Scientist: The target is a DUF1636 domain-containing protein from Acidisoma, possibly just one domain of it: MANDVTPQTNLHICITCGHPDEPRPGLTLHDLVASLMTEDEPFTLRAVKCLARCGEGCSLAVTAPGKWGYLLSRLTPDLAADILTYARAYAAHETGALLPSRRPESLRHNVVVGRIPAMETAP

The starting binder is a nanobody, numbered sequentially along its chain: QVQLVESGGGLVQAGGSLRLSCAASGSDFRIVAMGWYRQAPGKQRELVAVIYSSGITKYADSVEGRSTISSDNAKNTVYLQLSSLKPEDTAVYYCNANAISGLEVRRRYDYWGQGTQVTVSS

Here is the predicted structure of the unmutated complex.
Amino acid sequence: MANDVTPQTNLHICITCGHPDEPRPGLTLHDLVASLMTEDEPFTLRAVKCLARCGEGCSLAVTAPGKWGYLLSRLTPDLAADILTYARAYAAHETGALLPSRRPESLRHNVVVGRIPAMETAP
Amino acid sequence: QVQLVESGGGLVQAGGSLRLSCAASGSDFRIVAMGWYRQAPGKQRELVAVIYSSGITKYADSVEGRSTISSDNAKNTVYLQLSSLKPEDTAVYYCNANAISGLEVRRRYDYWGQGTQVTVSS
Repeated sequence: MANDVTPQTNLHICITCGHPDEPRPGLTLHDLVASLMTEDEPFTLRAVKCLARCGEGCSLAVTAPGKWGYLLSRLTPDLAADILTYARAYAAHETGALLPSRRPESLRHNVVVGRIPAMETAP
Repeated sequence: QVQLVESGGGLVQAGGSLRLSCAASGSDFRIVAMGWYRQAPGKQRELVAVIYSSGITKYADSVEGRSTISSDNAKNTVYLQLSSLKPEDTAVYYCNANAISGLEVRRRYDYWGQGTQVTVSS
């Protein structure tokens, strides 16, 4: 009945960043993004336990078959709306390699840790 | 599935105060935000206040300075304290919860209580 096509783009947000006895800013960010999502998002939001950047603020990764994967760090929960905008733009982009000018200003250069070449999809 | 149970509504004189409570229960869900909306006769439902699982809060302009939303995360319960009540605050107040299920979030789910009447008399 409903349009139930699974998006191929994944937005991974690390939820374990922070100290055990402190608020978990990564979980906060994940939940804020979730609270802003609509029914037609072109990506799946995924909680992950570690992206190896926990000492440097919140981190996320975007991936999709056939596209460059990106790892971002030095993020804060107040960027949830910009991250949502970025994930939508990434999903719409042919290769995932958005020029900095195509990202919200908060997500341009000083948060990109690196990128991973596109993986070939299995037949 | 999430069930929401509201309490604390009723009749109060202008200038008075009320505290609304909303408890969420159910299984296989995690609440990422809870809040209160209200609907007066003939008007659209409007946000009153929301609290995110982080503790961040947002308020509608119409109640800013006269309301406080808080939560007891251990009990999945949210409270709305309304003070300096005015007749225009008369409405049915609805608890809302935004929830997700599992580690693969395709969408959020919205759950609503049955509503509790708040009537402010002069």

How does it sit?

Colleague: All the structures and outcomes here come from computation, not measurement. CDR1 and CDR2 lie against a target helix. Binder R30 forms a salt bridge with target D31, binder S53 hydrogen-bonds to the same aspartate, and binder V32 and Y52 rest on the helix around target S35. CDR3 runs alongside a target strand, making backbone hydrogen bonds from binder L103 and V105 to target A47 and L45. This design is our first reference, and any mutant that ranks higher replaces it.

Scientist: What does E104Q/V105N do in CDR3?

Colleague: It is far less likely to bind, by the model, and has no reliable pose. Binder E104 made a salt bridge with target R46, while V105 nestled against target M37 and L45. Glutamine removes the charge and asparagine puts a polar group in a greasy spot, but their effects can't be separated.

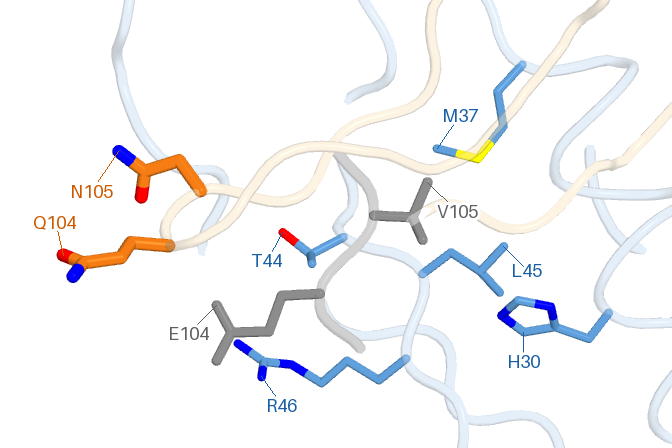
E104Q/V105N overlaid on the reference pose near target M37, L45 and R46, with old side chains gray, new ones orange and target residues blue. These views use one predicted model apiece and draw its polar contacts as dashes; a bond that most other predictions lack is treated as absent in the text.

Scientist: And N98R/E104M?

Colleague: That ranks higher and becomes the reference. In CDR3, binder N98 only grazed target S35, whereas the longer arginine lies against it. Binder M104 gives up the salt bridge but leans on target T44 and R46, so that charge pair appears dispensable. Either mutation could be behind the gain.

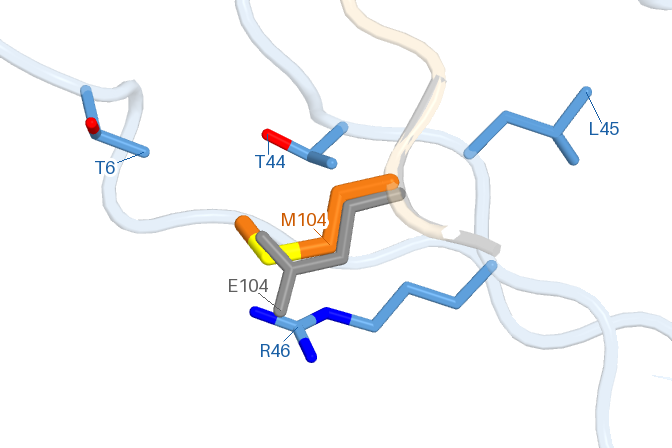
E104M beside target T44, L45 and R46.

Scientist: Further along CDR3, what about R106K/R108M?

Colleague: Computed binding drops sharply, and the model can't place the binder with confidence. In the reference, binder R106 pairs with target D4, hydrogen-bonds to the backbone of target V5 and touches T6. Binder R108 hydrogen-bonds to the backbone of target S35. Lysine keeps the charge at 106, but methionine offers neither charge nor a side-chain donor at 108, which may be the costlier change.

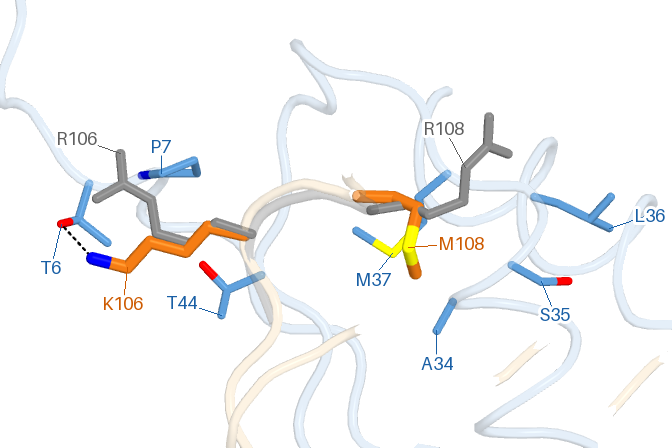
R106K/R108M with target T6, P7, S35 and M37.

Scientist: How does Y52I/R106F fare?

Colleague: It is predicted to be very harmful, with no dependable pose. Binder Y52, in CDR2, laid its ring across target L32 and S35, a surface that a short, branched isoleucine may cover poorly. Phenylalanine at 106 also cannot reproduce the arginine's polar bonds.

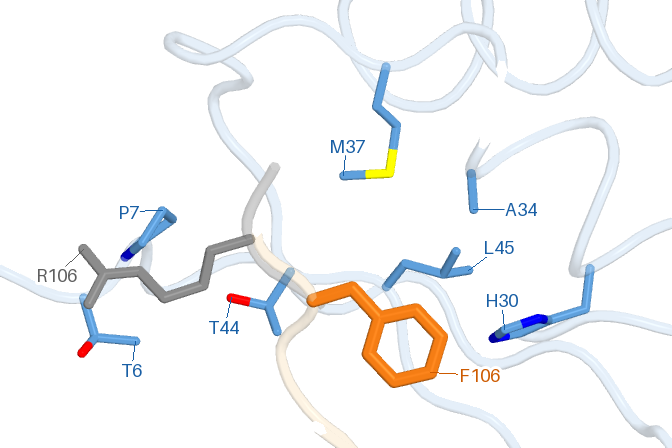
R106F overlaid on the reference pose near target T6, P7 and T44.

Scientist: What happens with Y52H/R98N/R107K?

Colleague: Computed binding goes down. Binder H52 still meets target L32 but no longer S35, and N98 goes back to skimming that serine. Binder K107, in CDR3, stays against target E39 without the salt bridge the arginine made. The looser hold around target S35 is a plausible cause, though all three mutations give something up.

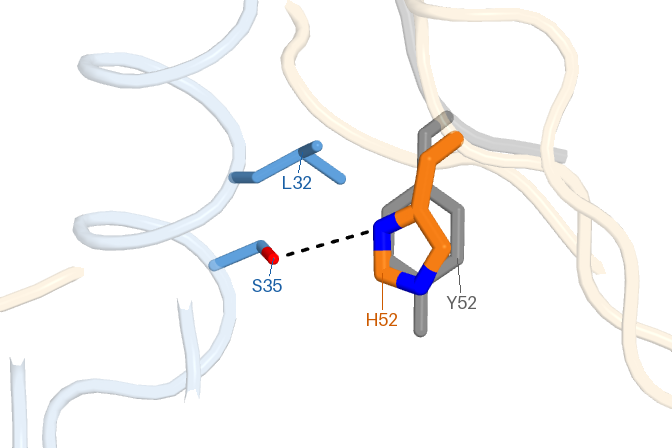
Y52H next to target L32 and S35.

Scientist: And S54D/R108K?

Colleague: This mutant ranks far lower and finds no convincing pose. Binder S54, in CDR2, sat against target T28, about one helical turn from target D31, so an aspartate there might be repelled. Lysine at 108 keeps the positive charge but has fewer ways to hydrogen-bond than arginine. This mutant alone can't tell us which matters.

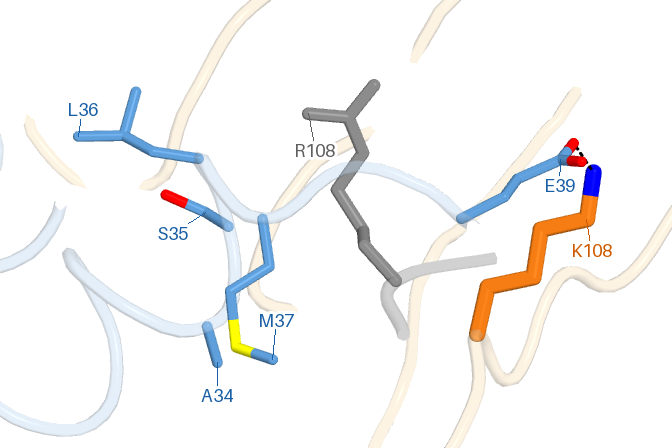
R108K near target A34, S35 and L36.

Scientist: What comes of Y52M/R106G?

Colleague: By the model, it is much less likely to bind, and its placement is uncertain. Methionine is hydrophobic but lacks the flat ring that covered target L32 and S35. Glycine removes the side chain that reached target D4, V5 and T6, and may also make CDR3 floppier.

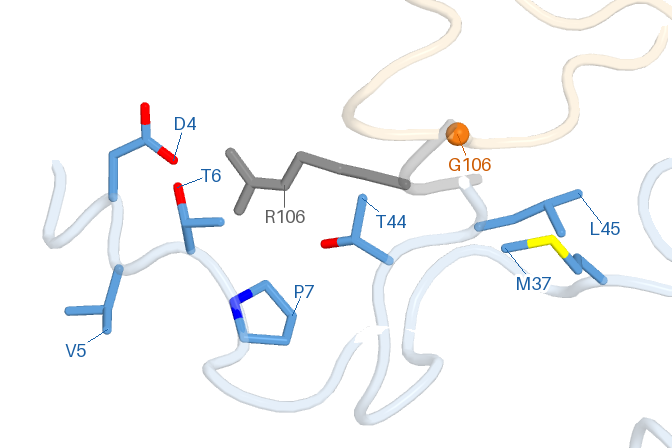
R106G overlaid on the reference pose near target D4, V5 and T6.

Scientist: What about S53M/V105M/R108G?

Colleague: Computed binding falls steeply, leaving no trustworthy pose. Binder S53 only brushes target D31 in this reference, so there was little contact to lose there. Methionine at 105 may fit badly where valine met target M37 and L45, and glycine at 108 removes the side chain holding target S35.

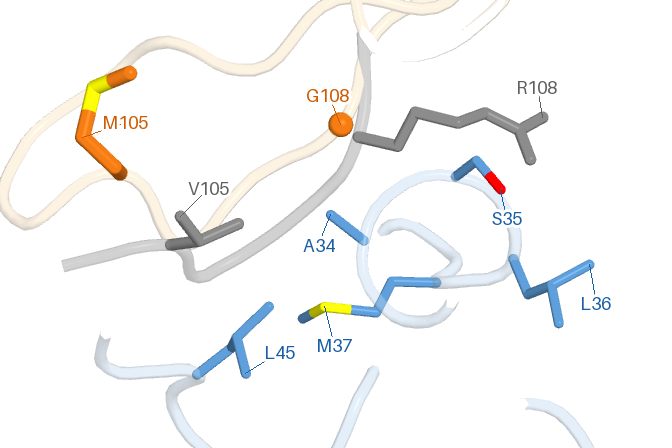
V105M and R108G overlaid on the reference pose near target S35, M37 and L45.

Scientist: How about Y52F/R106K/R107K?

Colleague: It is predicted to be harmless, ranking about level, so the reference stays. Binder F52 keeps target L32 and S35 and adds L36, suggesting that the ring matters more than the hydroxyl. Binder K106 only skims the target and K107 touches target E39 without a salt bridge, so neither arginine's charge pair looks essential. That casts more suspicion on R108M in the earlier R106K/R108M mutant.

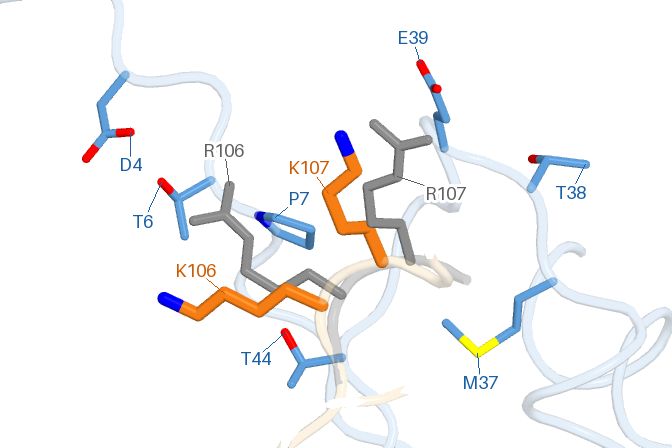
R106K/R107K with target D4, T6, E39 and T44.

Scientist: And S54G/R108K?

Colleague: It is more likely to bind, by the model, and takes over as the reference. Binder G54 hardly touches target T28, and K108 rests on target S35 without the old hydrogen bond. Meanwhile binder S53 settles onto target D31, and R106 leaves target T6. Glycine may let CDR2 sit more comfortably, though neither mutation is tested alone. This mutant differs from S54D/R108K only at 54, so the aspartate accounts for the gap between them.

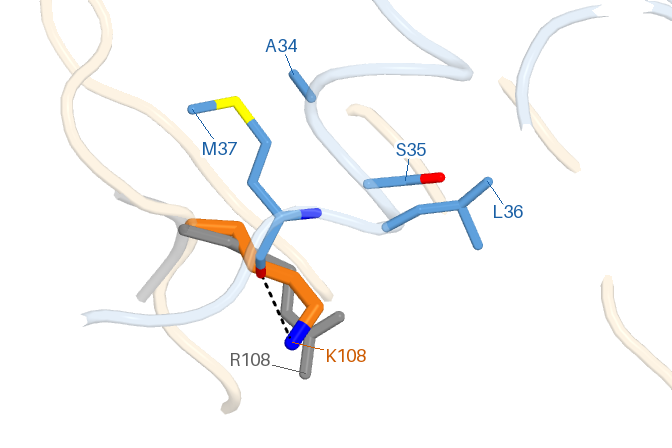
R108K beside target A34, S35, L36 and M37.

Scientist: What does V32R/V105A do?

Colleague: It ranks much lower, with no settled pose. Binder V32, in CDR1, fitted against target D31 and S35. Arginine might seem a good partner for the aspartate, but it could be too bulky here. Alanine at 105 probably leaves a gap beside target M37 and L45.

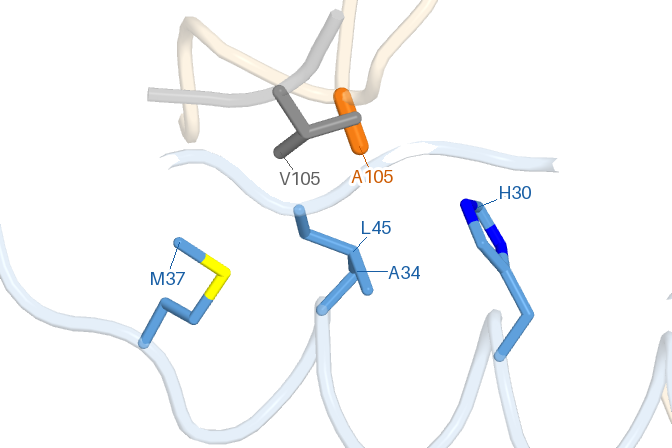
V105A overlaid on the reference pose near target M37 and L45.

Scientist: And V32D/I100K?

Colleague: The pair is predicted to be severely harmful, and the model can't position it reliably. An aspartate at binder 32 would face target D31, like charge against like. Binder I100, in CDR3, rested on target A34, a small nonpolar surface with little to offer lysine. Both swaps put a charge where a hydrophobic side chain lay against the helix.

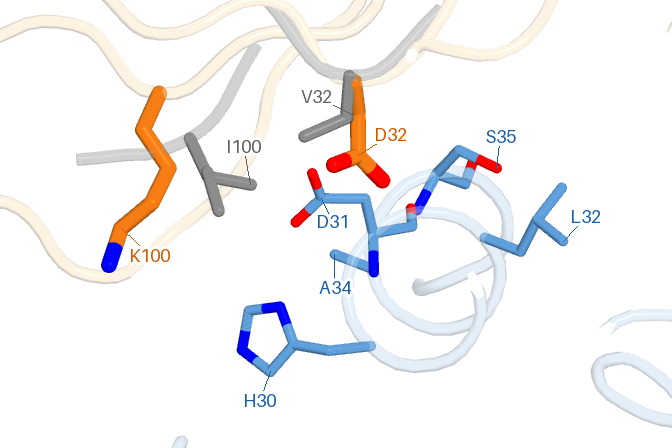
V32D/I100K overlaid on the reference pose near target D31, A34 and S35.

Scientist: Where does Y52K/R98W land?

Colleague: Far below the reference in the ranking. Binder K52 reaches target S35 but loses L32. Binder R98, which in this reference hydrogen-bonds to the backbone of target S35, gives way to a tryptophan with no lasting target contact. The hydrogen bond from binder S53 to target D31 goes too, so the grip on the helix seems to loosen broadly.

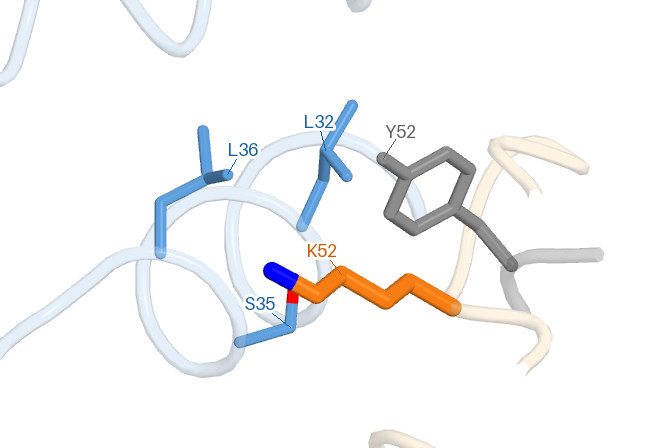
Y52K with target L32, S35 and L36.

Scientist: What happens with S53V/R106G?

Colleague: Computed binding goes down a long way, and the binder shifts on the target. Binder V53 cannot make serine's hydrogen bond to target D31 and lies against target T28 and L32 instead. Binder G106 loses the arginine's contacts with target P7 and T44. New contacts form elsewhere, but binder Y52 comes off target S35, I100 off target A34 and M104 off target T44, apparently a poor trade.

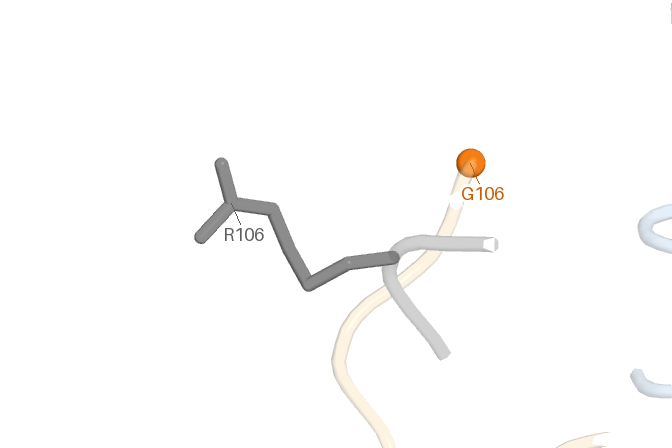
R106G, with the old binder laid onto the new pose and no target residue close enough to draw.

Scientist: And Y52F/S53N/M104E?

Colleague: That is predicted to be helpful, and it becomes the reference. Binder F52 keeps the ring on target L32 and S35, and N53 preserves the hydrogen bond to target D31. Binder E104 restores the salt bridge with target R46 while giving up target T44, and binder R106 loses target P7. The recovered charge pair is an appealing explanation, but it arrives with two other mutations.

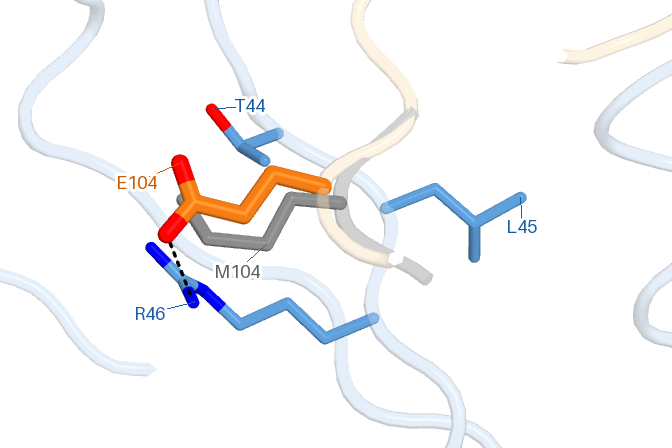
M104E beside target T44, L45 and R46.

Scientist: What about M34V/L103Y?

Colleague: It ranks lower, so the reference holds. Binder position 34, in CDR1, has no consistent target contact as either methionine or valine. In CDR3, Y103 merely brushes target L45 and R46, as leucine did, along with target A47. The contacts don't explain the decline.

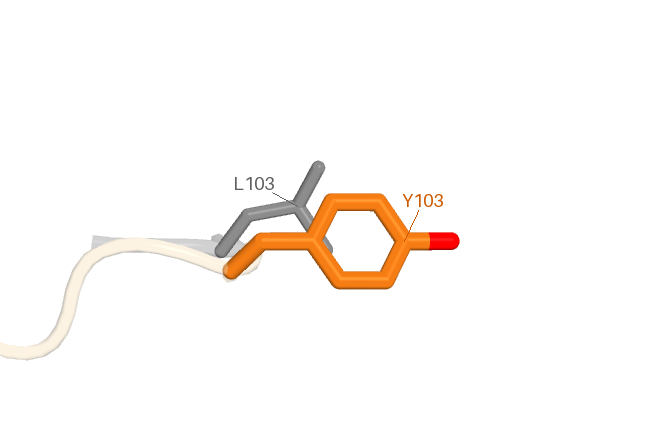
L103Y, with no target residue close enough to draw.

Scientist: Which design is best overall?

Colleague: The reference reached with Y52F/S53N/M104E. Relative to the start it carries Y52F/S53N/S54G/N98R/R108K, with 104 back to glutamate. It ranks far higher than the starting design, and its predicted interface is confident.

Its sequence is: QVQLVESGGGLVQAGGSLRLSCAASGSDFRIVAMGWYRQAPGKQRELVAVIFNGGITKYADSVEGRSTISSDNAKNTVYLQLSSLKPEDTAVYYCNARAISGLEVRRKYDYWGQGTQVTVSS

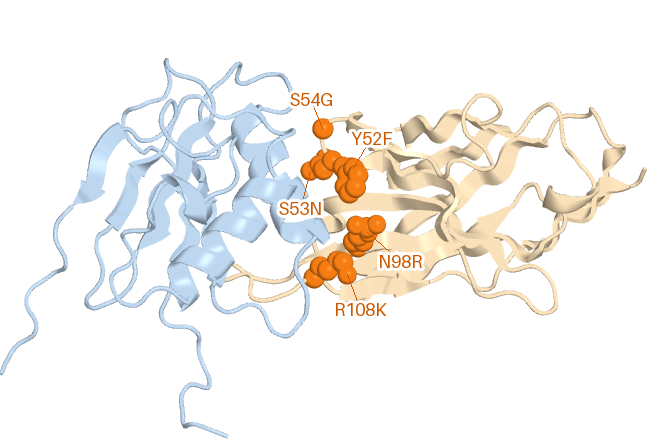
The whole final complex, with the target pale blue, the binder pale orange and side chains that differ from the start as orange spheres.

Scientist: So what does this target want from a binder?

Colleague: The predictions favor holding the helix and the strand together. On the helix, they favor an aromatic ring, phenylalanine or tyrosine, at binder 52 over target L32 and S35. Target D31 takes a salt bridge from binder R30 and a hydrogen bond from serine or asparagine at binder 53. Binder V32 and I100 supply hydrophobic packing, while arginine at binder 98 and lysine or arginine at 108 meet target S35. Glycine or serine suits binder 54.

Along the strand, they favor valine at binder 105, against target M37 and bonded to the backbone of target L45. Binder 104 can be glutamate or methionine beside target R46, and binder 106 and 107 accept arginine or lysine.

They disfavor aspartate at binder 54 most directly. They also warn against charges at binder 32 and 100, anything but a six-membered ring at 52, replacing V105, and removing the long basic side chains at 106 and 108. Those warnings are less certain, because each rests on mutants that change several positions at once.